# Substitutions in an antibody Fv against an ABM domain-containing protein

The target was an ABM domain-containing protein from Bacillales.

Target sequence: MIIIHAFLKVEPIHRNEFLEQAKKVTMPSQEEEGNISYQFFEDPEQPNEFVFIEKWKDQAAITYHEQTSHFKTFVSNVPGLLREPLHVELFEAAARQ

Starting Fv, with heavy (HC) and light (LC) chains each numbered sequentially: VH: EVQLVQSGAEVKKPGSSVKVSCKASGGTFKNYIISWVRQAPGQGLEWMGGILLIIGSTNYAQKFQGRVTITADESTSTAYMELSSLRSEDTAVYYCARVGWYLYDEPIWGQGTLVTVSS VL: NFMLTQPHSVSESPGKTVTISCTRSSGSIGKAFVYWYQQRPGSAPTTVIYRDNQRPSGVPDRFSGSIDSSSNSASLTISGLKTEDEADYYCQSQGDSSITMVFGGGTKLTVL

All structures and outcomes described here were computed, and none was measured.

## 1. HC N31->L

In the HC N31->L variant, predicted recognition of the target was much poorer. The CDR-H1 asparagine had rested against target V88, whereas the leucine variant could not be placed reliably, leaving no contacts to explain the loss. The starting Fv remained the working design.

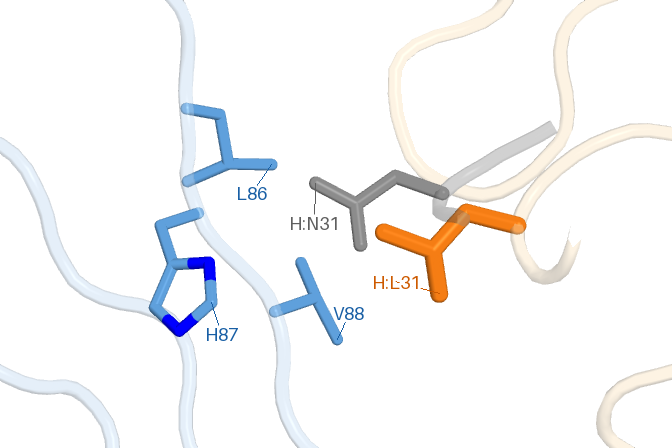
HC N31->L is shown near target L86, H87 and V88, with the old side chain gray, the new one orange and target residues blue. Each close-up shows one of several predicted models, with close polar atoms joined by dashes; the text follows the consensus of the predictions, so the two can differ.

## 2. LC R51->Y

In the LC R51->Y variant, the binder's modelled hold on the target was weaker. The CDR-L2 arginine had both touched target V75 and hydrogen-bonded to its backbone. Tyrosine kept only the packing, and several HC contacts shifted. The missing bond may have contributed, and arginine was retained.

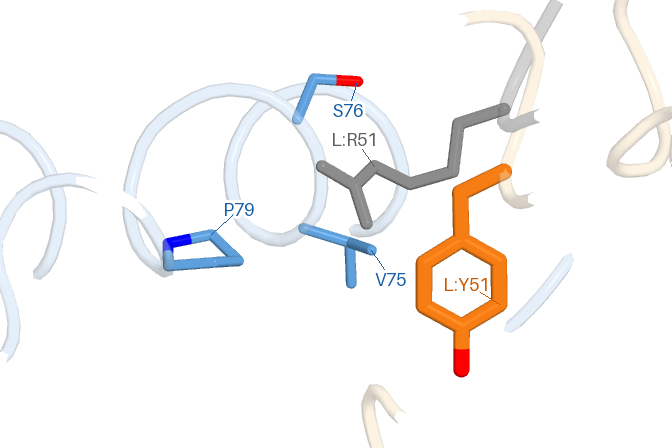
LC R51->Y is shown beside target V75, S76 and P79.

## 3. HC I55->M

Carrying HC I55->M, the binder formed a stronger predicted interaction than the working design. In CDR-H2, isoleucine had contacted only target strand residue L90, while methionine also reached Q59 and I62 on a helix. Its longer, flexible side chain probably suited the gap between these elements. This variant became the working design.

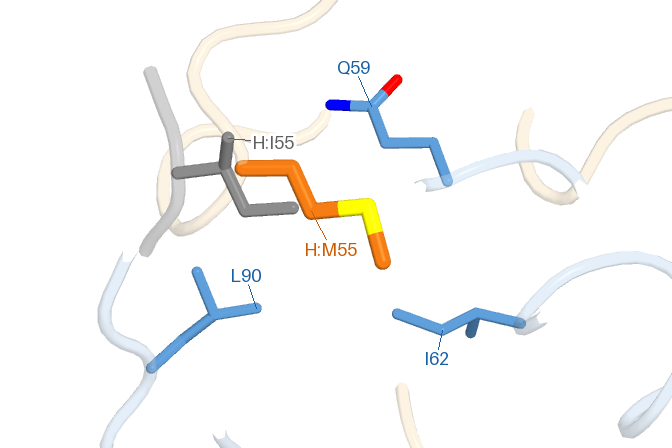
HC I55->M is shown with target Q59, I62 and L90.

## 4. HC S57->T, HC L103->F and LC G30->A

With HC S57->T, HC L103->F and LC G30->A, the binder was improved in predicted binding. In CDR-H3, phenylalanine kept leucine's contacts with target V75, P79 and L86 and added L8, V78 and L82. HC T57 still only grazed target Q59, and LC A30 preserved a backbone hydrogen bond to target K72. Better filling of a hydrophobic pocket was a plausible cause, although no substitution was isolated. All three were carried forward.

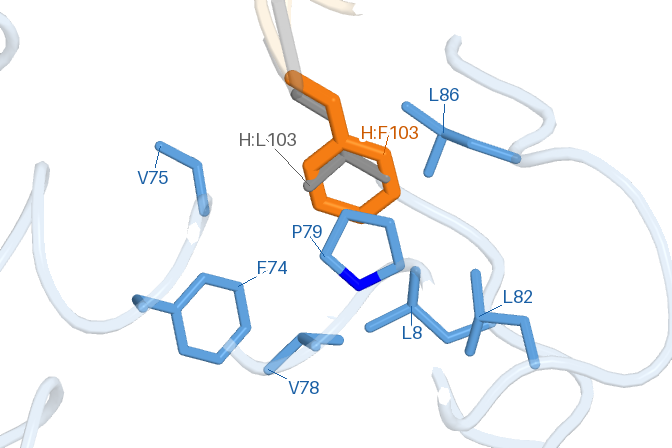
HC L103->F is shown among target L8, V75, V78, P79, L82 and L86.

## 5. LC M101->L

In the LC M101->L variant, computed recognition was poorer. Neither side chain at this CDR-L3 position touched the target consistently, yet HC Y102 moved from target A6 and L86 toward H65 and E66. The effect was presumably indirect, and methionine was kept.

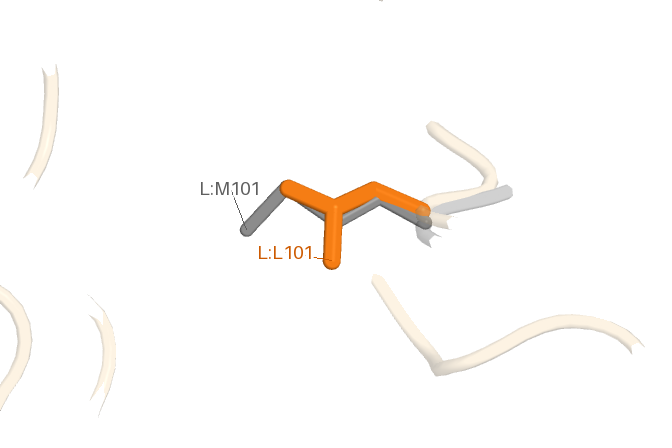
LC M101->L is shown with no target residue close enough to draw.

## 6. HC V99->T

In the HC V99->T variant, the predicted hold on the target was essentially unchanged. Neither valine nor the similarly shaped, more polar threonine made lasting target contact from this CDR-H3 position. The substitution was not adopted.

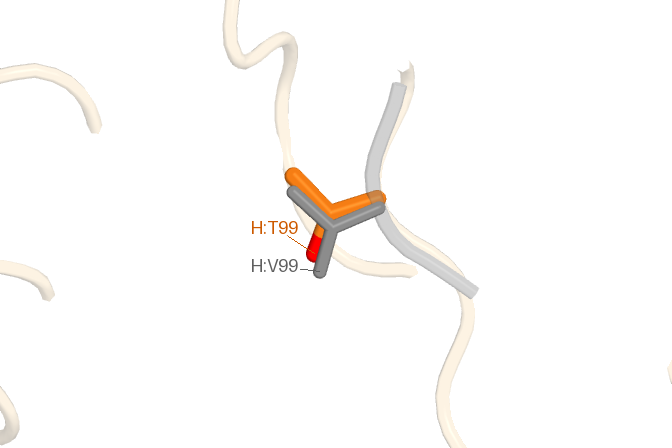
HC V99->T is shown with no target residue in drawing range.

## 7. HC F103->L and LC R51->E

Carrying HC F103->L and LC R51->E, the binder formed a far weaker modelled interaction than the working design. Leucine reached only target L86 in the hydrophobic pocket. Glutamate, unable to donate arginine's hydrogen bond, lost contact with target V75, and HC Y104 no longer bonded to target E66. Either substitution could have been responsible, and both were discarded.

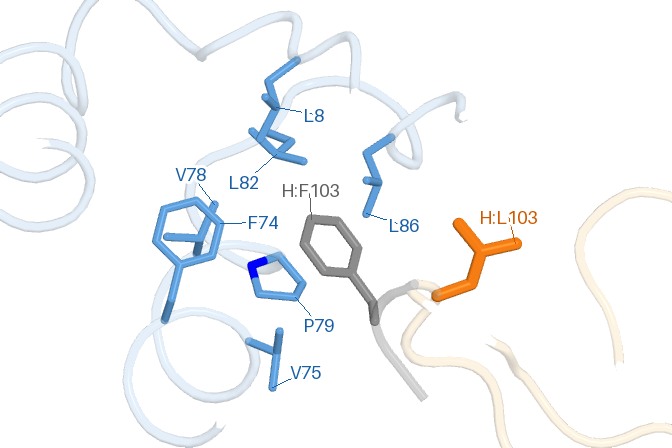
HC F103->L is shown among target L8, V75, V78, P79, L82 and L86.

## 8. HC N31->Q, HC I54->L and LC F33->Y

With HC N31->Q, HC I54->L and LC F33->Y, the binder was severely impaired in predicted binding. HC Q31 added hydrogen bonds to target H87 and the backbone of L86 and V88, while HC L54 maintained contact with target V88 and L90. In CDR-L1, Y33 added a bond to the target K72 backbone. However, HC M55 lost target I62, and HC Y102 lost target I4. The new bonds may not have repaid the lost packing and the cost of removing water from polar groups. The variant was set aside.

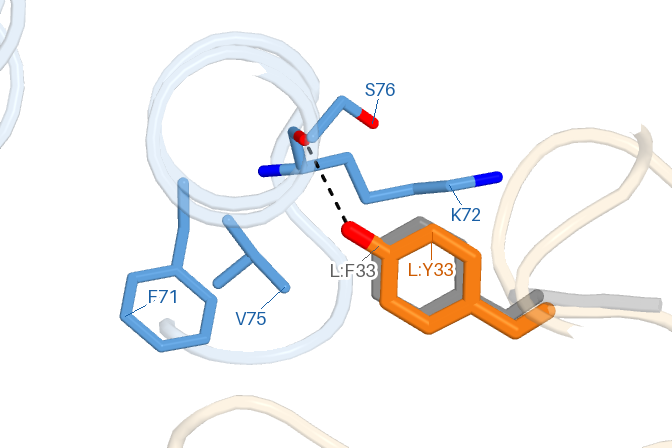
LC F33->Y is shown beside target F71, K72, V75 and S76.

## 9. HC F103->L, LC A32->S and LC Q94->T

In the variant combining HC F103->L, LC A32->S and LC Q94->T, predicted recognition was much poorer. Leucine again retained only target L86. LC S32 preserved the backbone bond to target K72, and LC position 94 lacked stable target contact on either side of this comparison. An underfilled pocket was the likeliest explanation, though the LC substitutions could not be excluded. None was kept.

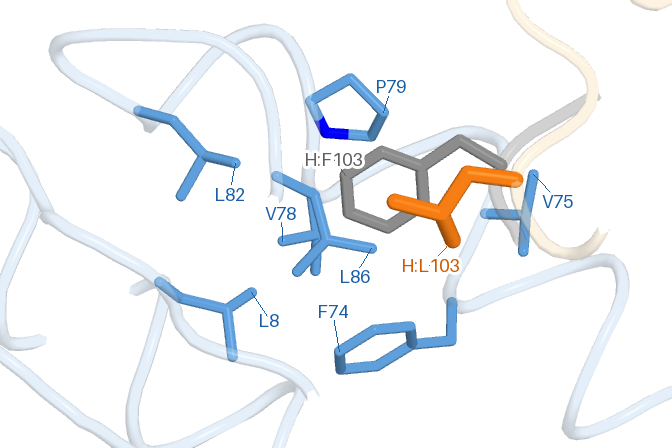
HC F103->L is shown with target L8, F74, V75, V78, P79, L82 and L86.

## 10. HC I54->F, HC F103->M and LC R51->Y

With HC I54->F, HC F103->M and LC R51->Y, the binder's computed hold was much weaker. The Fv shifted on the target, and HC M103 met target V88 instead of the pocket. The bulkier HC F54 left target V88 to lie against I2, L90, F91 and E92, while LC Y51 lacked the bond to target V75. These effects could not be separated, and the working design stood.

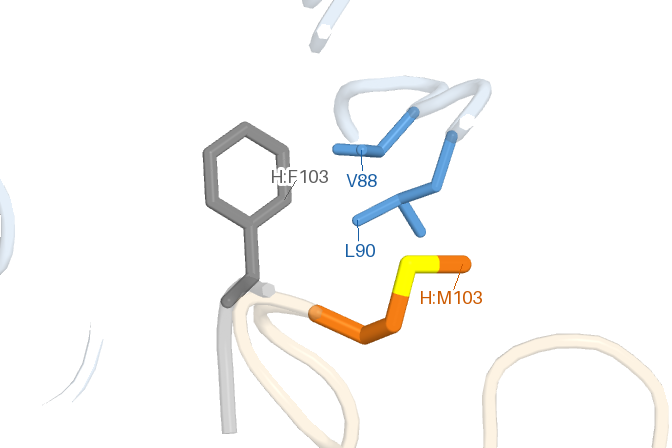
HC F103->M is shown near target V88 and L90, with the old binder laid onto the new pose.

## 11. LC K31->D and LC D96->S

Carrying LC K31->D and LC D96->S, the binder formed a predicted interaction that roughly matched that of the working design. LC position 31 still brushed target E66 and Q67, though no longer K72, and LC position 96 stayed marginally near target T63. Charge at these peripheral sites appeared to have little net effect. The pair was not adopted.

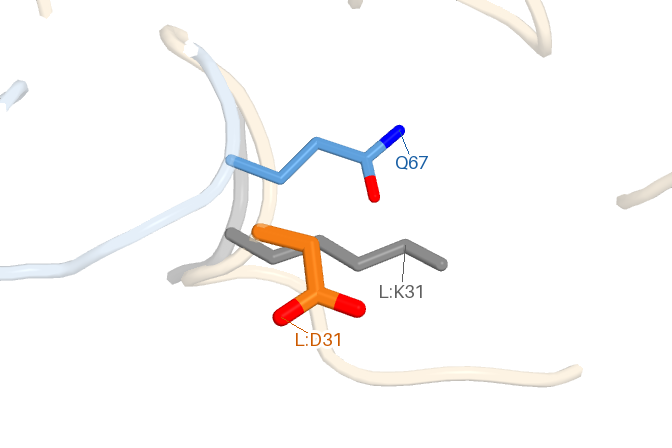
LC K31->D is shown near target Q67.

## 12. HC Y104->F

With HC Y104->F, the binder was greatly impaired in modelled binding. The CDR-H3 tyrosine had hydrogen-bonded to target E66 and lain against E66 and F71. Without its hydroxyl, the ring moved to target V75 and L86, and HC W101 and Y102 lost target I4 and A6, respectively. The hydroxyl therefore seemed to anchor the loop, and tyrosine was retained.

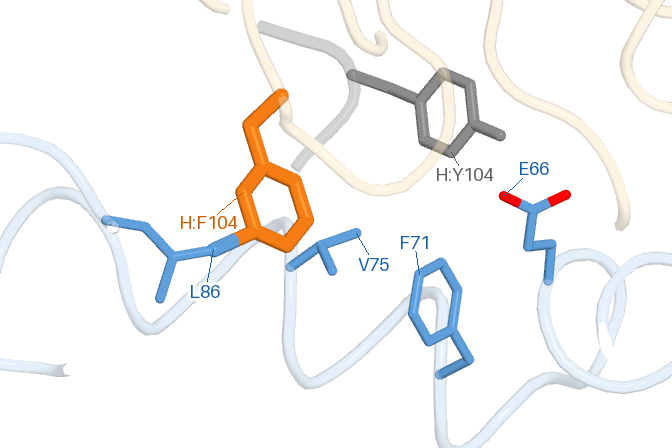
HC Y104->F is shown with target E66, F71, V75 and L86.

## 13. HC N31->H, LC F33->Y and LC D96->N

In the variant with HC N31->H, LC F33->Y and LC D96->N, computed recognition was far poorer. HC H31 and LC Y33 gained hydrogen bonds to the target backbone at V88 and K72, respectively, while LC N96 remained peripheral. Meanwhile, LC A32 lost its bond to target K72, HC M55 lost target I62, and HC F103 lost target V78. As in variant 8, new bonds apparently came at the expense of existing contacts. The variant was dropped.

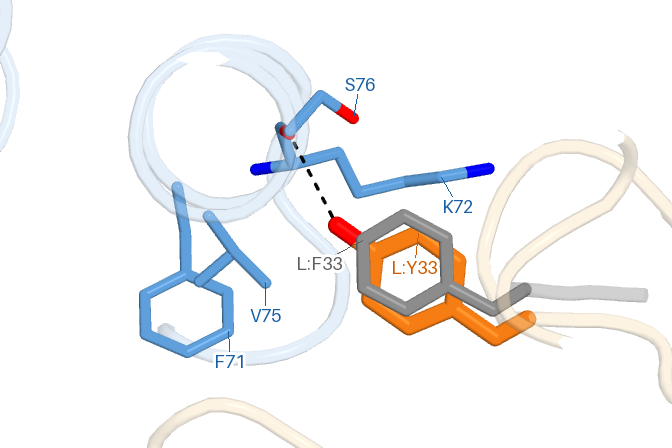
LC F33->Y is shown against target F71, K72, V75 and S76.

## 14. HC F103->W and LC G95->N

With HC F103->W and LC G95->N, the predicted hold was much weaker. Tryptophan gave up target L8, V78, P79 and L82 for A6, F74 and V88, and neighbouring HC contacts rearranged. LC position 95 only skimmed target Q67 before and after. The indole was possibly too large for the pocket, although replacing glycine could also have strained CDR-L3. Neither substitution was kept.

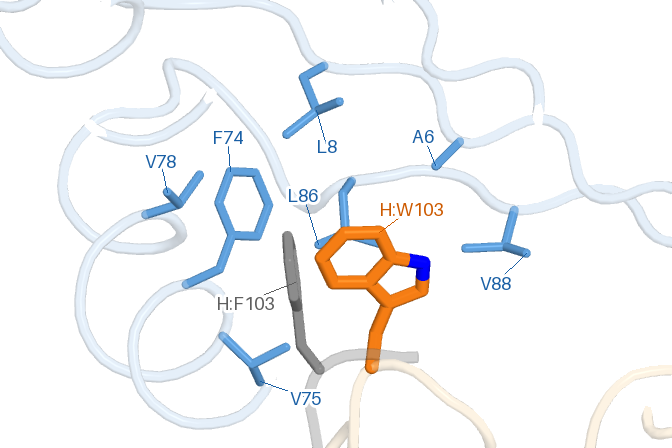
HC F103->W is shown among target A6, L8, F74, V75, V78, L86 and V88.

## 15. HC G100->L and LC K31->D

Carrying HC G100->L and LC K31->D, the binder formed a stronger computed interaction than the working design. HC L100, like glycine, made no persistent target contact, and LC D31 stayed peripheral, but LC Q54 gained a hydrogen bond to the target S76 backbone. Since variant 11 had included LC D31 without benefit, leucine may have helped by restraining CDR-H3, although the contacts did not establish this. Both substitutions entered the working design.

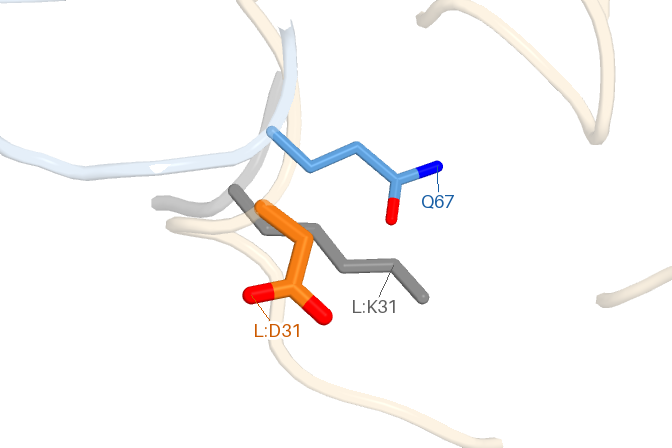
LC K31->D is shown beside target Q67.

## 16. HC N31->I and HC Y102->F

With HC N31->I and HC Y102->F, the binder was about unchanged in predicted binding. Isoleucine lost asparagine's faint contact with target V88. HC F102 gave up target I4 and the hydrogen bond to E54, but kept A6 and L86 and gained V88. This hydroxyl thus appeared more dispensable than that of HC Y104. Neither substitution was adopted.

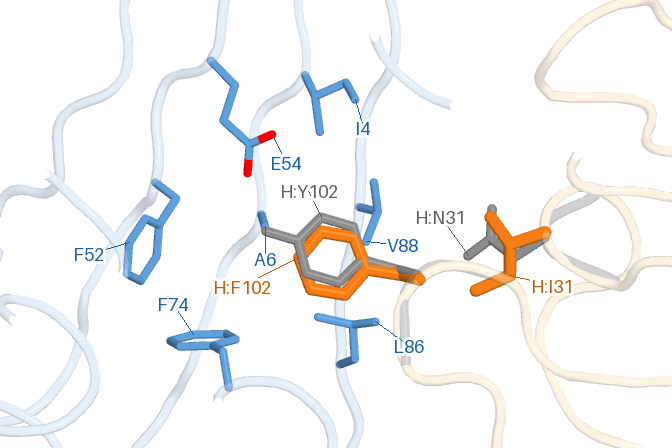
HC Y102->F and HC N31->I are shown with target I4, A6, E54, L86 and V88.

## Final design and target preferences

Variant 15 was the best design, with predicted binding far better than that of the starting Fv. It carried HC I55->M, S57->T, G100->L and L103->F, together with LC G30->A and K31->D.

Final sequence: VH: EVQLVQSGAEVKKPGSSVKVSCKASGGTFKNYIISWVRQAPGQGLEWMGGILLIMGTTNYAQKFQGRVTITADESTSTAYMELSSLRSEDTAVYYCARVLWYFYDEPIWGQGTLVTVSS VL: NFMLTQPHSVSESPGKTVTISCTRSSGSIADAFVYWYQQRPGSAPTTVIYRDNQRPSGVPDRFSGSIDSSSNSASLTISGLKTEDEADYYCQSQGDSSITMVFGGGTKLTVL

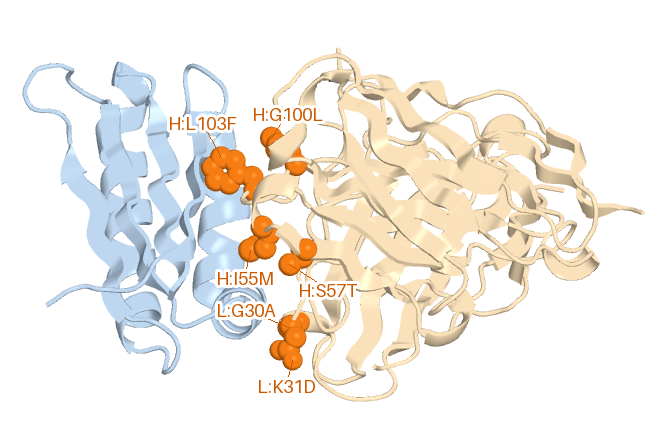
The final complex is shown with the target pale blue, the binder pale orange and side chains that differ from the start as orange spheres.

The predictions favored an aromatic CDR-H3. HC W101 and Y102 covered the target strands around I4 and A6, HC Y104 supplied a hydroxyl to target E66, and HC F103 filled the pocket lined by target L8, V75, V78, P79, L82 and L86. In CDR-H2, a flexible, hydrophobic methionine at position 55 was preferred for bridging target L90 and the Q59–I62 stretch of helix. The favored LC held the neighbouring helix through F33 packing, a hydrogen bond from R51 to target V75, and a salt bridge from LC D52 to target K72.

The predictions disfavored removing the HC Y104 hydroxyl, replacing LC R51, and placing leucine at HC 31 or LC 101. Variants that introduced leucine, methionine or tryptophan at HC 103, or tyrosine at LC 33, also fared badly, though always alongside other substitutions. Overall, the models favored well-fitted hydrophobic packing with the key polar anchors intact over extra hydrogen bonds that came with lost packing.